Engineer: What surface does the nanobody cover on this LpdD-like chaperone-like domain-containing protein from Propionispora?

Analyst: A mostly helical face, where a hydrophobic patch lies between basic side chains and a glutamate. Every structure and binding outcome here is predicted, with nothing measured.

Engineer: The target sequence is MKTIELTKGSGRTKVTLICDRMGTGLVVRIFNEAEHIGAVAVGEYDHAHERASCSLINRLGHKDDVIALPVAHRIARKTKNPVCVIAGVHLDNITPSEISVLTYGYEKLVDEMLGMLEAGVI

The starting binder, numbered sequentially along its chain, is QVQLVESGGGLVQTGDSLRLSCAASGRTSYLYSMGWFRQAPGKERELVAAIRLISGITYYADFAKGRFTISRDNAKNMLYLRMSSLKPEDTAVYYCAASREFPGWSDEDEYDYWGQGTQVTVSS

Predicted complex (target, then binder):
Amino acid sequence: MKTIELTKGSGRTKVTLICDRMGTGLVVRIFNEAEHIGAVAVGEYDHAHERASCSLINRLGHKDDVIALPVAHRIARKTKNPVCVIAGVHLDNITPSEISVLTYGYEKLVDEMLGMLEAGVI
Amino acid sequence: QVQLVESGGGLVQTGDSLRLSCAASGRTSYLYSMGWFRQAPGKERELVAAIRLISGITYYADFAKGRFTISRDNAKNMLYLRMSSLKPEDTAVYYCAASREFPGWSDEDEYDYWGQGTQVTVSS
């Protein structure tokens, strides 16, 4: 399996997604130039109840759970396999407009990655 | 803890336009996505359009593309569906739905809150 690397946006709101396969599952990193480990979410699919279930570890002083948790849920629900999502995005004095643009970026990257997985590219 | 109330349905003629509204109340700050679904008699409920509330990304079912527009007013907690060039096959009960999660666009089991629906009837 080849690593997927995708980038969206420019300047302060540029965001990168890297996806690697680990067995039947995925390890997905979402970050900007200030990359770090801010939050880690593990999603898995509960076949008995037909829904995703997620666990979160959020590092003190970081709000990357806003990214990690919904992304892990989305990927686990769609792939029906485990996923580890690591989010590390930081912008000093981020504005509401920048939050919207950044959110647009990583949501688009997640959907693009899922489309590539479905098509068998990786 | 979120209530959704649809309005704006009615009887119209082929080719007409109609705007549906959905008022959201309660703990709306936790919502991630909202959408419109429809169910015609004897058919399964299907996605019409959906929107991500922070990013503004929209998604449309194929039958809705070019004819329907989803939009939101976050300050008023309102979701809208402007439908144009209506056809008899658009006749259905239209439901407003909302999710606290990042759902797949058409994954209706991922939408936590549902309105009671508003009837749209398009005559020949």

What does p.Ile54Leu do in CDR2?

Analyst: Predicted affinity rises. Ile54 touches target Ser100 and Thr103, whereas Leu54 rests against target Val66 in a shifted pose. Binder Arg52 leaves the like charge of target Arg74 and pairs with Glu107, while binder Tyr30 and Tyr32 reach target Leu69 and Tyr106. Better charge matching plausibly contributes. This candidate becomes the baseline.

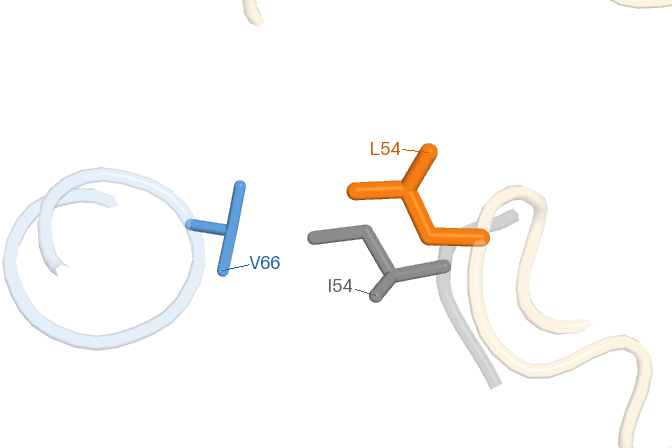
Replacement p.Ile54Leu by target Val66, with the old side chain gray, the new one orange and target residues blue. These views use one predicted model apiece and draw its polar contacts as dashes; the text goes by what most predictions agree on, which may be fewer bonds.

Engineer: And p.Ile57Thr + p.Arg100Leu, in CDR2 and CDR3?

Analyst: Computed binding goes down. Binder residue 57 trades target Ser100 and Thr103 for Tyr104, and Leu100 loses the arginine's contact with target His73. The pose moves, breaking binder Arg52's salt bridge, so the cost may extend beyond either site. The baseline stays.

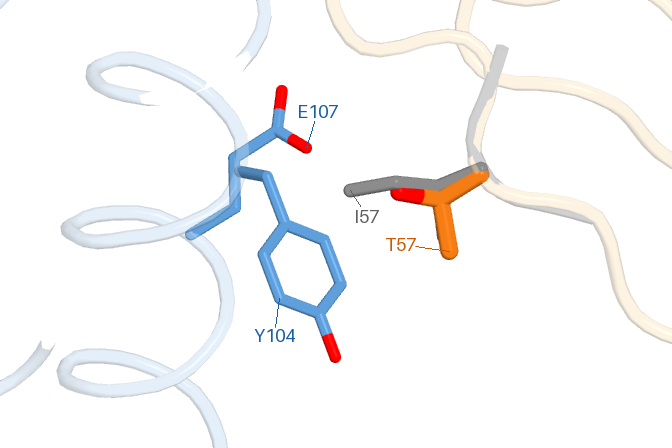
Replacement p.Ile57Thr with target Tyr104 and Glu107.

Engineer: What about p.Leu54Ile + p.Gly104Ser?

Analyst: Predicted affinity falls sharply, and no reliable pose emerges. Position 54 reverts from the leucine that touches target Val66, leaving the starting binder plus Ser104. Binder Gly104 has no lasting target contact, but its flexibility may help CDR3 take shape.

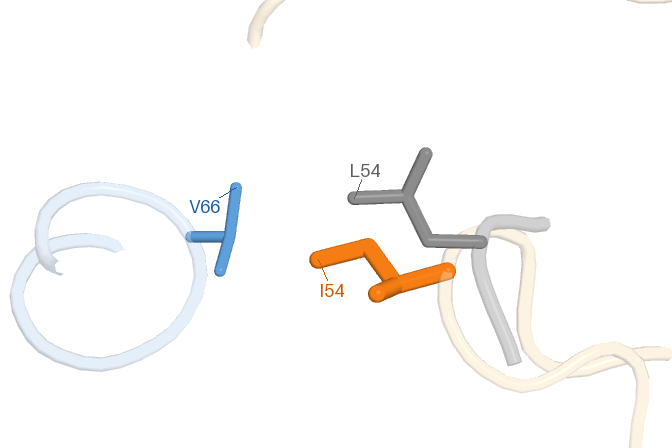
Replacement p.Leu54Ile on the baseline pose, near target Val66.

Engineer: How does p.Leu54Phe + p.Phe102Leu fare?

Analyst: It is predicted to destabilize the complex greatly, leaving the placement uncertain. In the baseline, CDR3's Phe102 lies against target Pro70, Val71, Arg74, Glu107 and Val110. Leucine may underfill that hollow, or the larger ring at binder position 54 may crowd target Val66.

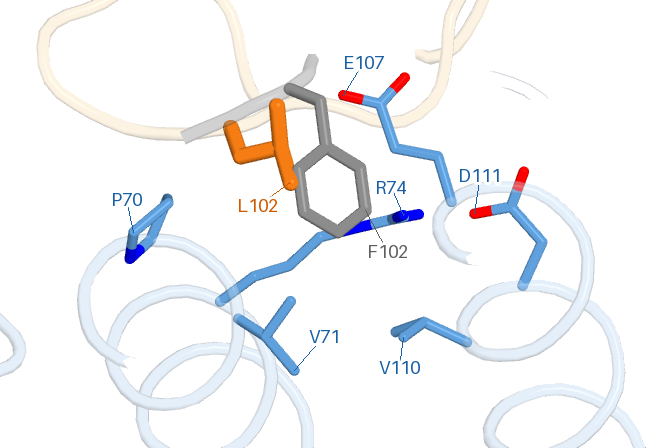
Replacement p.Phe102Leu among target Pro70, Val71, Arg74, Glu107, Val110 and Asp111.

Engineer: And p.Tyr30Phe + p.Phe102Met?

Analyst: Computed binding drops steeply, without a dependable pose. CDR1's Tyr30, which leans on target Leu69, loses its hydroxyl, and a flexible chain replaces the flat ring of binder Phe102. The hollow may prefer an aromatic, though neither replacement at 102 comes alone.

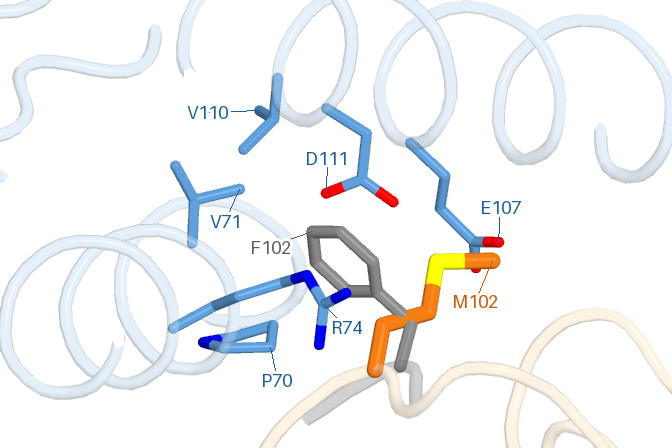
Replacement p.Phe102Met on the baseline pose, among target Pro70, Val71, Arg74, Glu107, Val110 and Asp111.

Engineer: What happens with p.Arg52Asn + p.Glu101Gln?

Analyst: Predicted affinity falls a long way, and the binder cannot be placed with confidence. Binder Arg52 normally pairs with target Glu107, and CDR3's Glu101 with target Arg74 and Arg77. Neutral amides can hydrogen-bond but cannot form salt bridges, a likely reason for the loss.

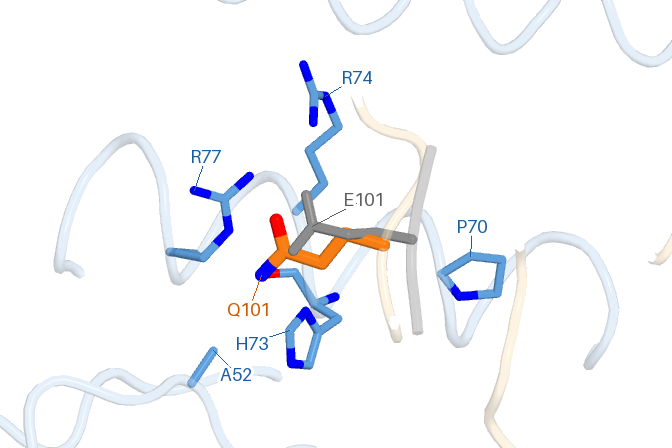
Replacement p.Glu101Gln on the baseline pose, with target Ala52, Pro70, His73, Arg74 and Arg77.

Engineer: And p.Glu101Trp + p.Glu110Lys, both in CDR3?

Analyst: The pair is predicted to destabilize the complex severely, with no trustworthy pose. Both glutamates pair with target Arg74 and Arg77, and Glu110 also reaches target Lys78. A bulky neutral ring and a positive charge probably suit this basic ridge poorly.

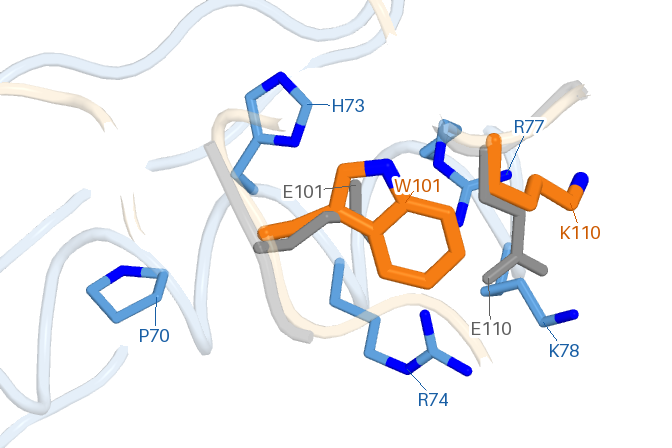
Replacements p.Glu101Trp + p.Glu110Lys on the baseline pose, with target Pro70, His73, Arg74, Arg77 and Lys78.

Engineer: What does p.Arg100Leu do alone?

Analyst: Computed binding goes far down. The contact with target His73 disappears and the pose shifts, taking binder Arg52 from target Glu107 back toward Arg74. Binder Tyr30 and Tyr32 also let go of target Leu69 and Tyr106. The loss is milder with p.Ile57Thr present, suggesting that threonine cushions it.

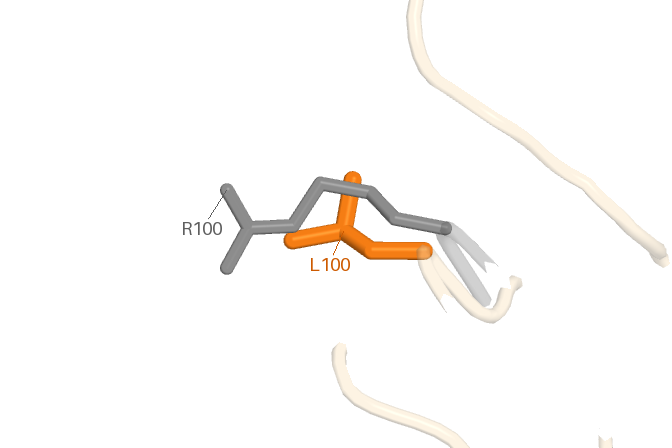
Replacement p.Arg100Leu, with no target residue close enough to draw.

Engineer: What about p.Arg52Thr + p.Ile57Ser in CDR2?

Analyst: There is a large fall in predicted affinity, and the pose is unresolved. Threonine cannot reproduce binder Arg52's salt bridge to target Glu107, and serine offers less surface than Ile57 to target Ser100 and Thr103. Either could be responsible.

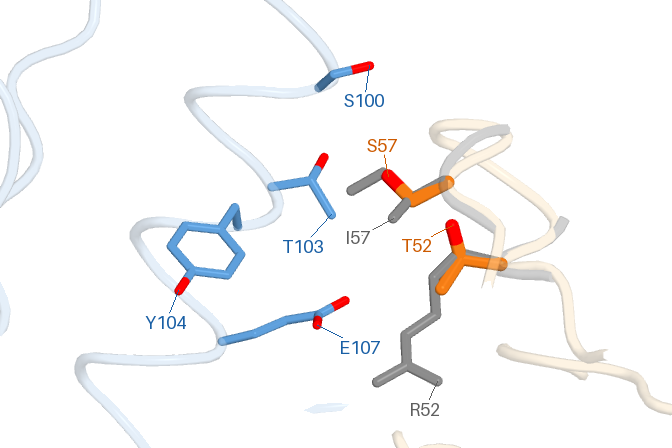
Replacements p.Arg52Thr + p.Ile57Ser on the baseline pose, with target Ser100, Thr103, Tyr104 and Glu107.

Engineer: And p.Ser55Gly + p.Arg100Val?

Analyst: Predicted affinity falls. CDR2's residue 55 exchanges packing on target Thr103 for a backbone hydrogen bond to target Ser100. Binder Val100 still touches target His73, and binder Leu54 gains target Ile99. These contacts do not explain the decline, and the baseline remains the p.Ile54Leu binder.

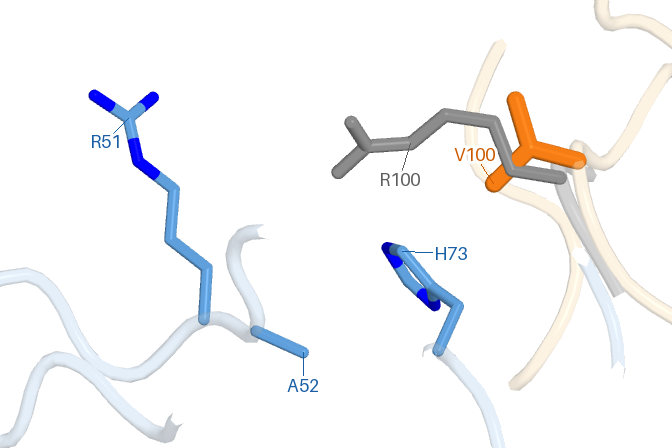
Replacement p.Arg100Val with target Arg51, Ala52 and His73.

Engineer: How about p.Ser29Leu + p.Glu101Asp?

Analyst: This candidate is predicted to stabilize the complex greatly. Binder Asp101 keeps the salt bridges to target Arg74 and Arg77 and the hydrogen bond to His73, while adding contacts with Pro70 and the Arg74 backbone. The shorter acid may seat more snugly. CDR1's residue 29 makes no lasting contact either way, but neighboring Tyr30 gains a hydrogen bond to target Asp65, so the credit cannot be divided. Both replacements enter the baseline.

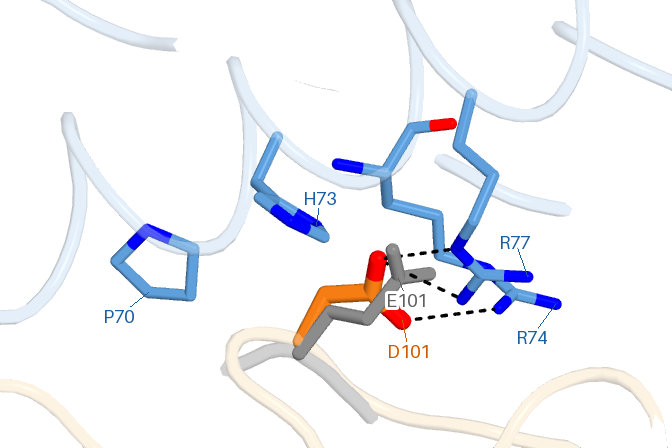
Replacement p.Glu101Asp with target Pro70, His73, Arg74 and Arg77.

Engineer: What does p.Ile57Thr + p.Arg100Leu do on this baseline?

Analyst: Computed binding goes up. Binder Thr57 gives up target Ser100 and Thr103, but Leu100 now keeps the contact with target His73. Binder Asp112 takes over the salt bridge to target Arg77 from Glu110, which hydrogen-bonds to that arginine through the backbone instead. Perhaps Leu29 and Asp101 hold the loops so that removing a positive charge near the basic ridge now pays. The pair is carried forward.

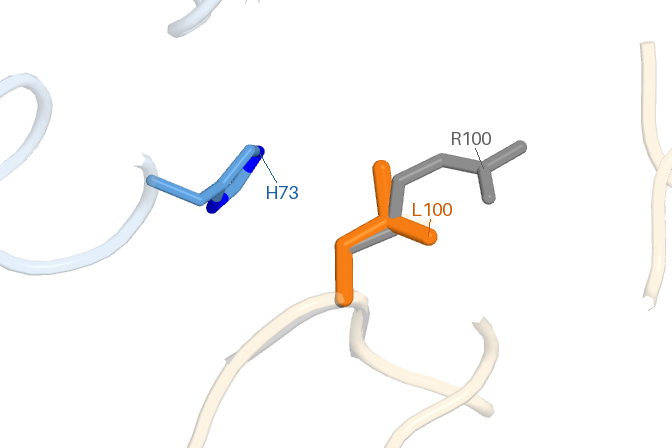
Replacement p.Arg100Leu beside target His73.

Engineer: And p.Ser99Leu in CDR3?

Analyst: Predicted affinity falls sharply. Binder Ser99 only grazes target Arg77, and leucine makes no lasting contact. Yet binder Glu110 loses its backbone hydrogen bond to that arginine and Asp112 its salt bridge, suggesting that the extra bulk disturbs the loop.

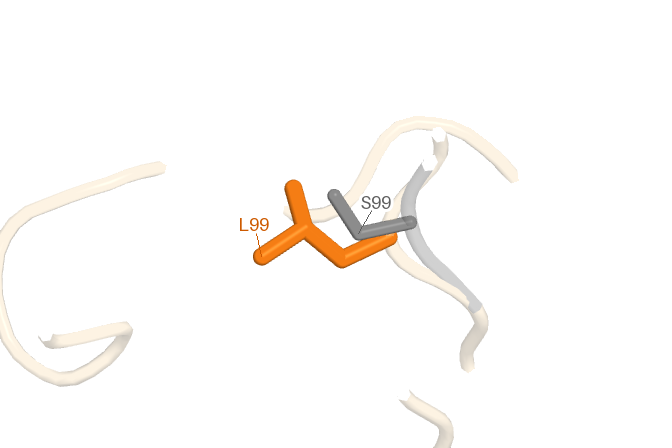
Replacement p.Ser99Leu, with no target residue close enough to draw.

Engineer: What about p.Tyr32Phe + p.Asp112Asn?

Analyst: Computed binding goes down heavily. Without its hydroxyl, CDR1's residue 32 loses hydrogen bonds to target Tyr106 and Glu107 and lies against Leu69, Pro70 and His73 in a shifted pose. Neutral binder Asn112 merely brushes target Arg77, and binder Arg27 approaches the like charge of target Arg51. Losing polar anchors on both sides may let the binder slide.

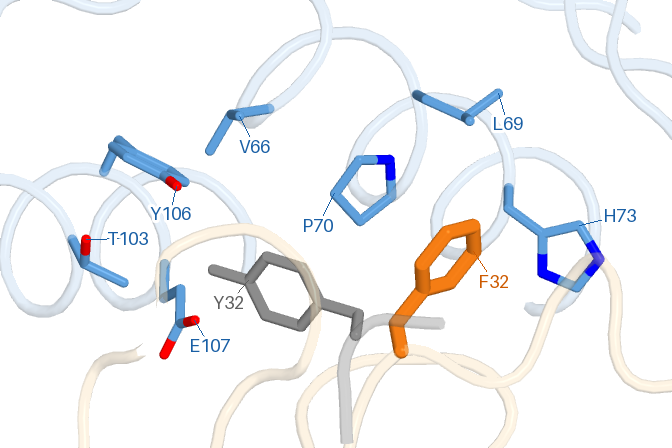
Replacement p.Tyr32Phe with target Val66, Leu69, Pro70, His73, Thr103, Tyr106 and Glu107.

Engineer: And p.Asp101Ser?

Analyst: It is predicted to destabilize the complex. Serine still touches target Pro70, His73 and Arg74 and hydrogen-bonds to the target backbone, but the salt bridges to Arg74 and Arg77 and the hydrogen bond to His73 are gone. A small residue evidently fits, while the carboxylate appears to add something more.

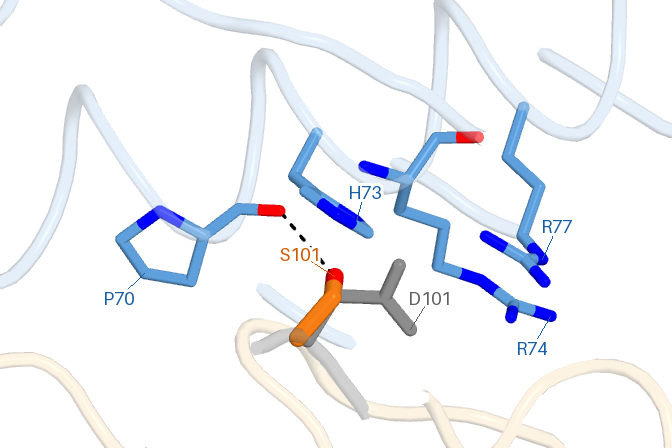
Replacement p.Asp101Ser with target Pro70, His73, Arg74 and Arg77.

Engineer: How does p.Tyr30Leu + p.Tyr32Phe fare in CDR1?

Analyst: Predicted affinity falls steeply. Binder Leu30 loses the tyrosine's contacts with target Asp65 and Leu69. Binder Phe32 touches only target His73, giving up Pro70, Tyr106 and Glu107. Both hydroxyls are gone, which plausibly loosens this loop's hold.

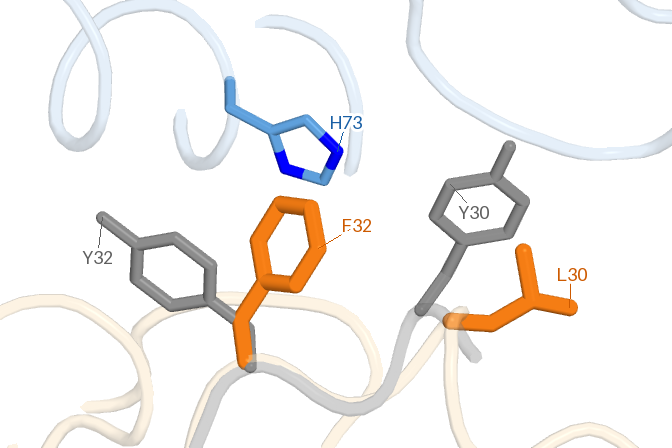
Replacements p.Tyr30Leu + p.Tyr32Phe, with target His73.

Engineer: Which design comes out best overall?

Analyst: The one carrying p.Ser29Leu + p.Ile54Leu + p.Ile57Thr + p.Arg100Leu + p.Glu101Asp. Its predicted affinity is far above the start's, and its interface is modelled with confidence.

Its sequence is QVQLVESGGGLVQTGDSLRLSCAASGRTLYLYSMGWFRQAPGKERELVAAIRLLSGTTYYADFAKGRFTISRDNAKNMLYLRMSSLKPEDTAVYYCAASLDFPGWSDEDEYDYWGQGTQVTVSS

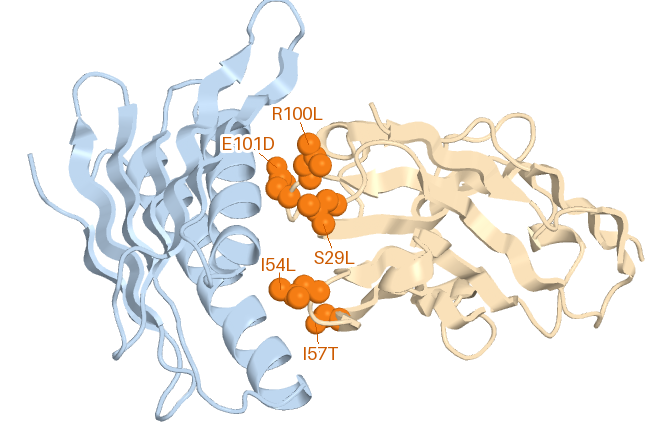
The final complex, with the target pale blue, the binder pale orange and side chains that differ from the start as orange spheres.

Engineer: So what does this target want from a binder?

Analyst: The predictions favor acids facing its Arg74, Arg77 and Lys78: a short aspartate at binder position 101, supported by Glu110 and Asp112. They favor binder Phe102 in the hollow around target Pro70, Val71 and Val110, and binder Leu54 against target Val66. Target Glu107 is met by binder Arg52 and Tyr32, and target Asp65 and Leu69 by binder Tyr30. Support for the aromatics and for Arg52, Glu110 and Asp112 comes from contacts and paired replacements, so their individual worth is less certain.

The predictions disfavor removing those charges or tyrosine hydroxyls, adding bulk at binder position 99, and probably replacing binder Gly104. Leucine at binder position 100, against target His73, is favored only in company with Leu29, Thr57 and Asp101, so a replacement there needs judging alongside the rest of the binder.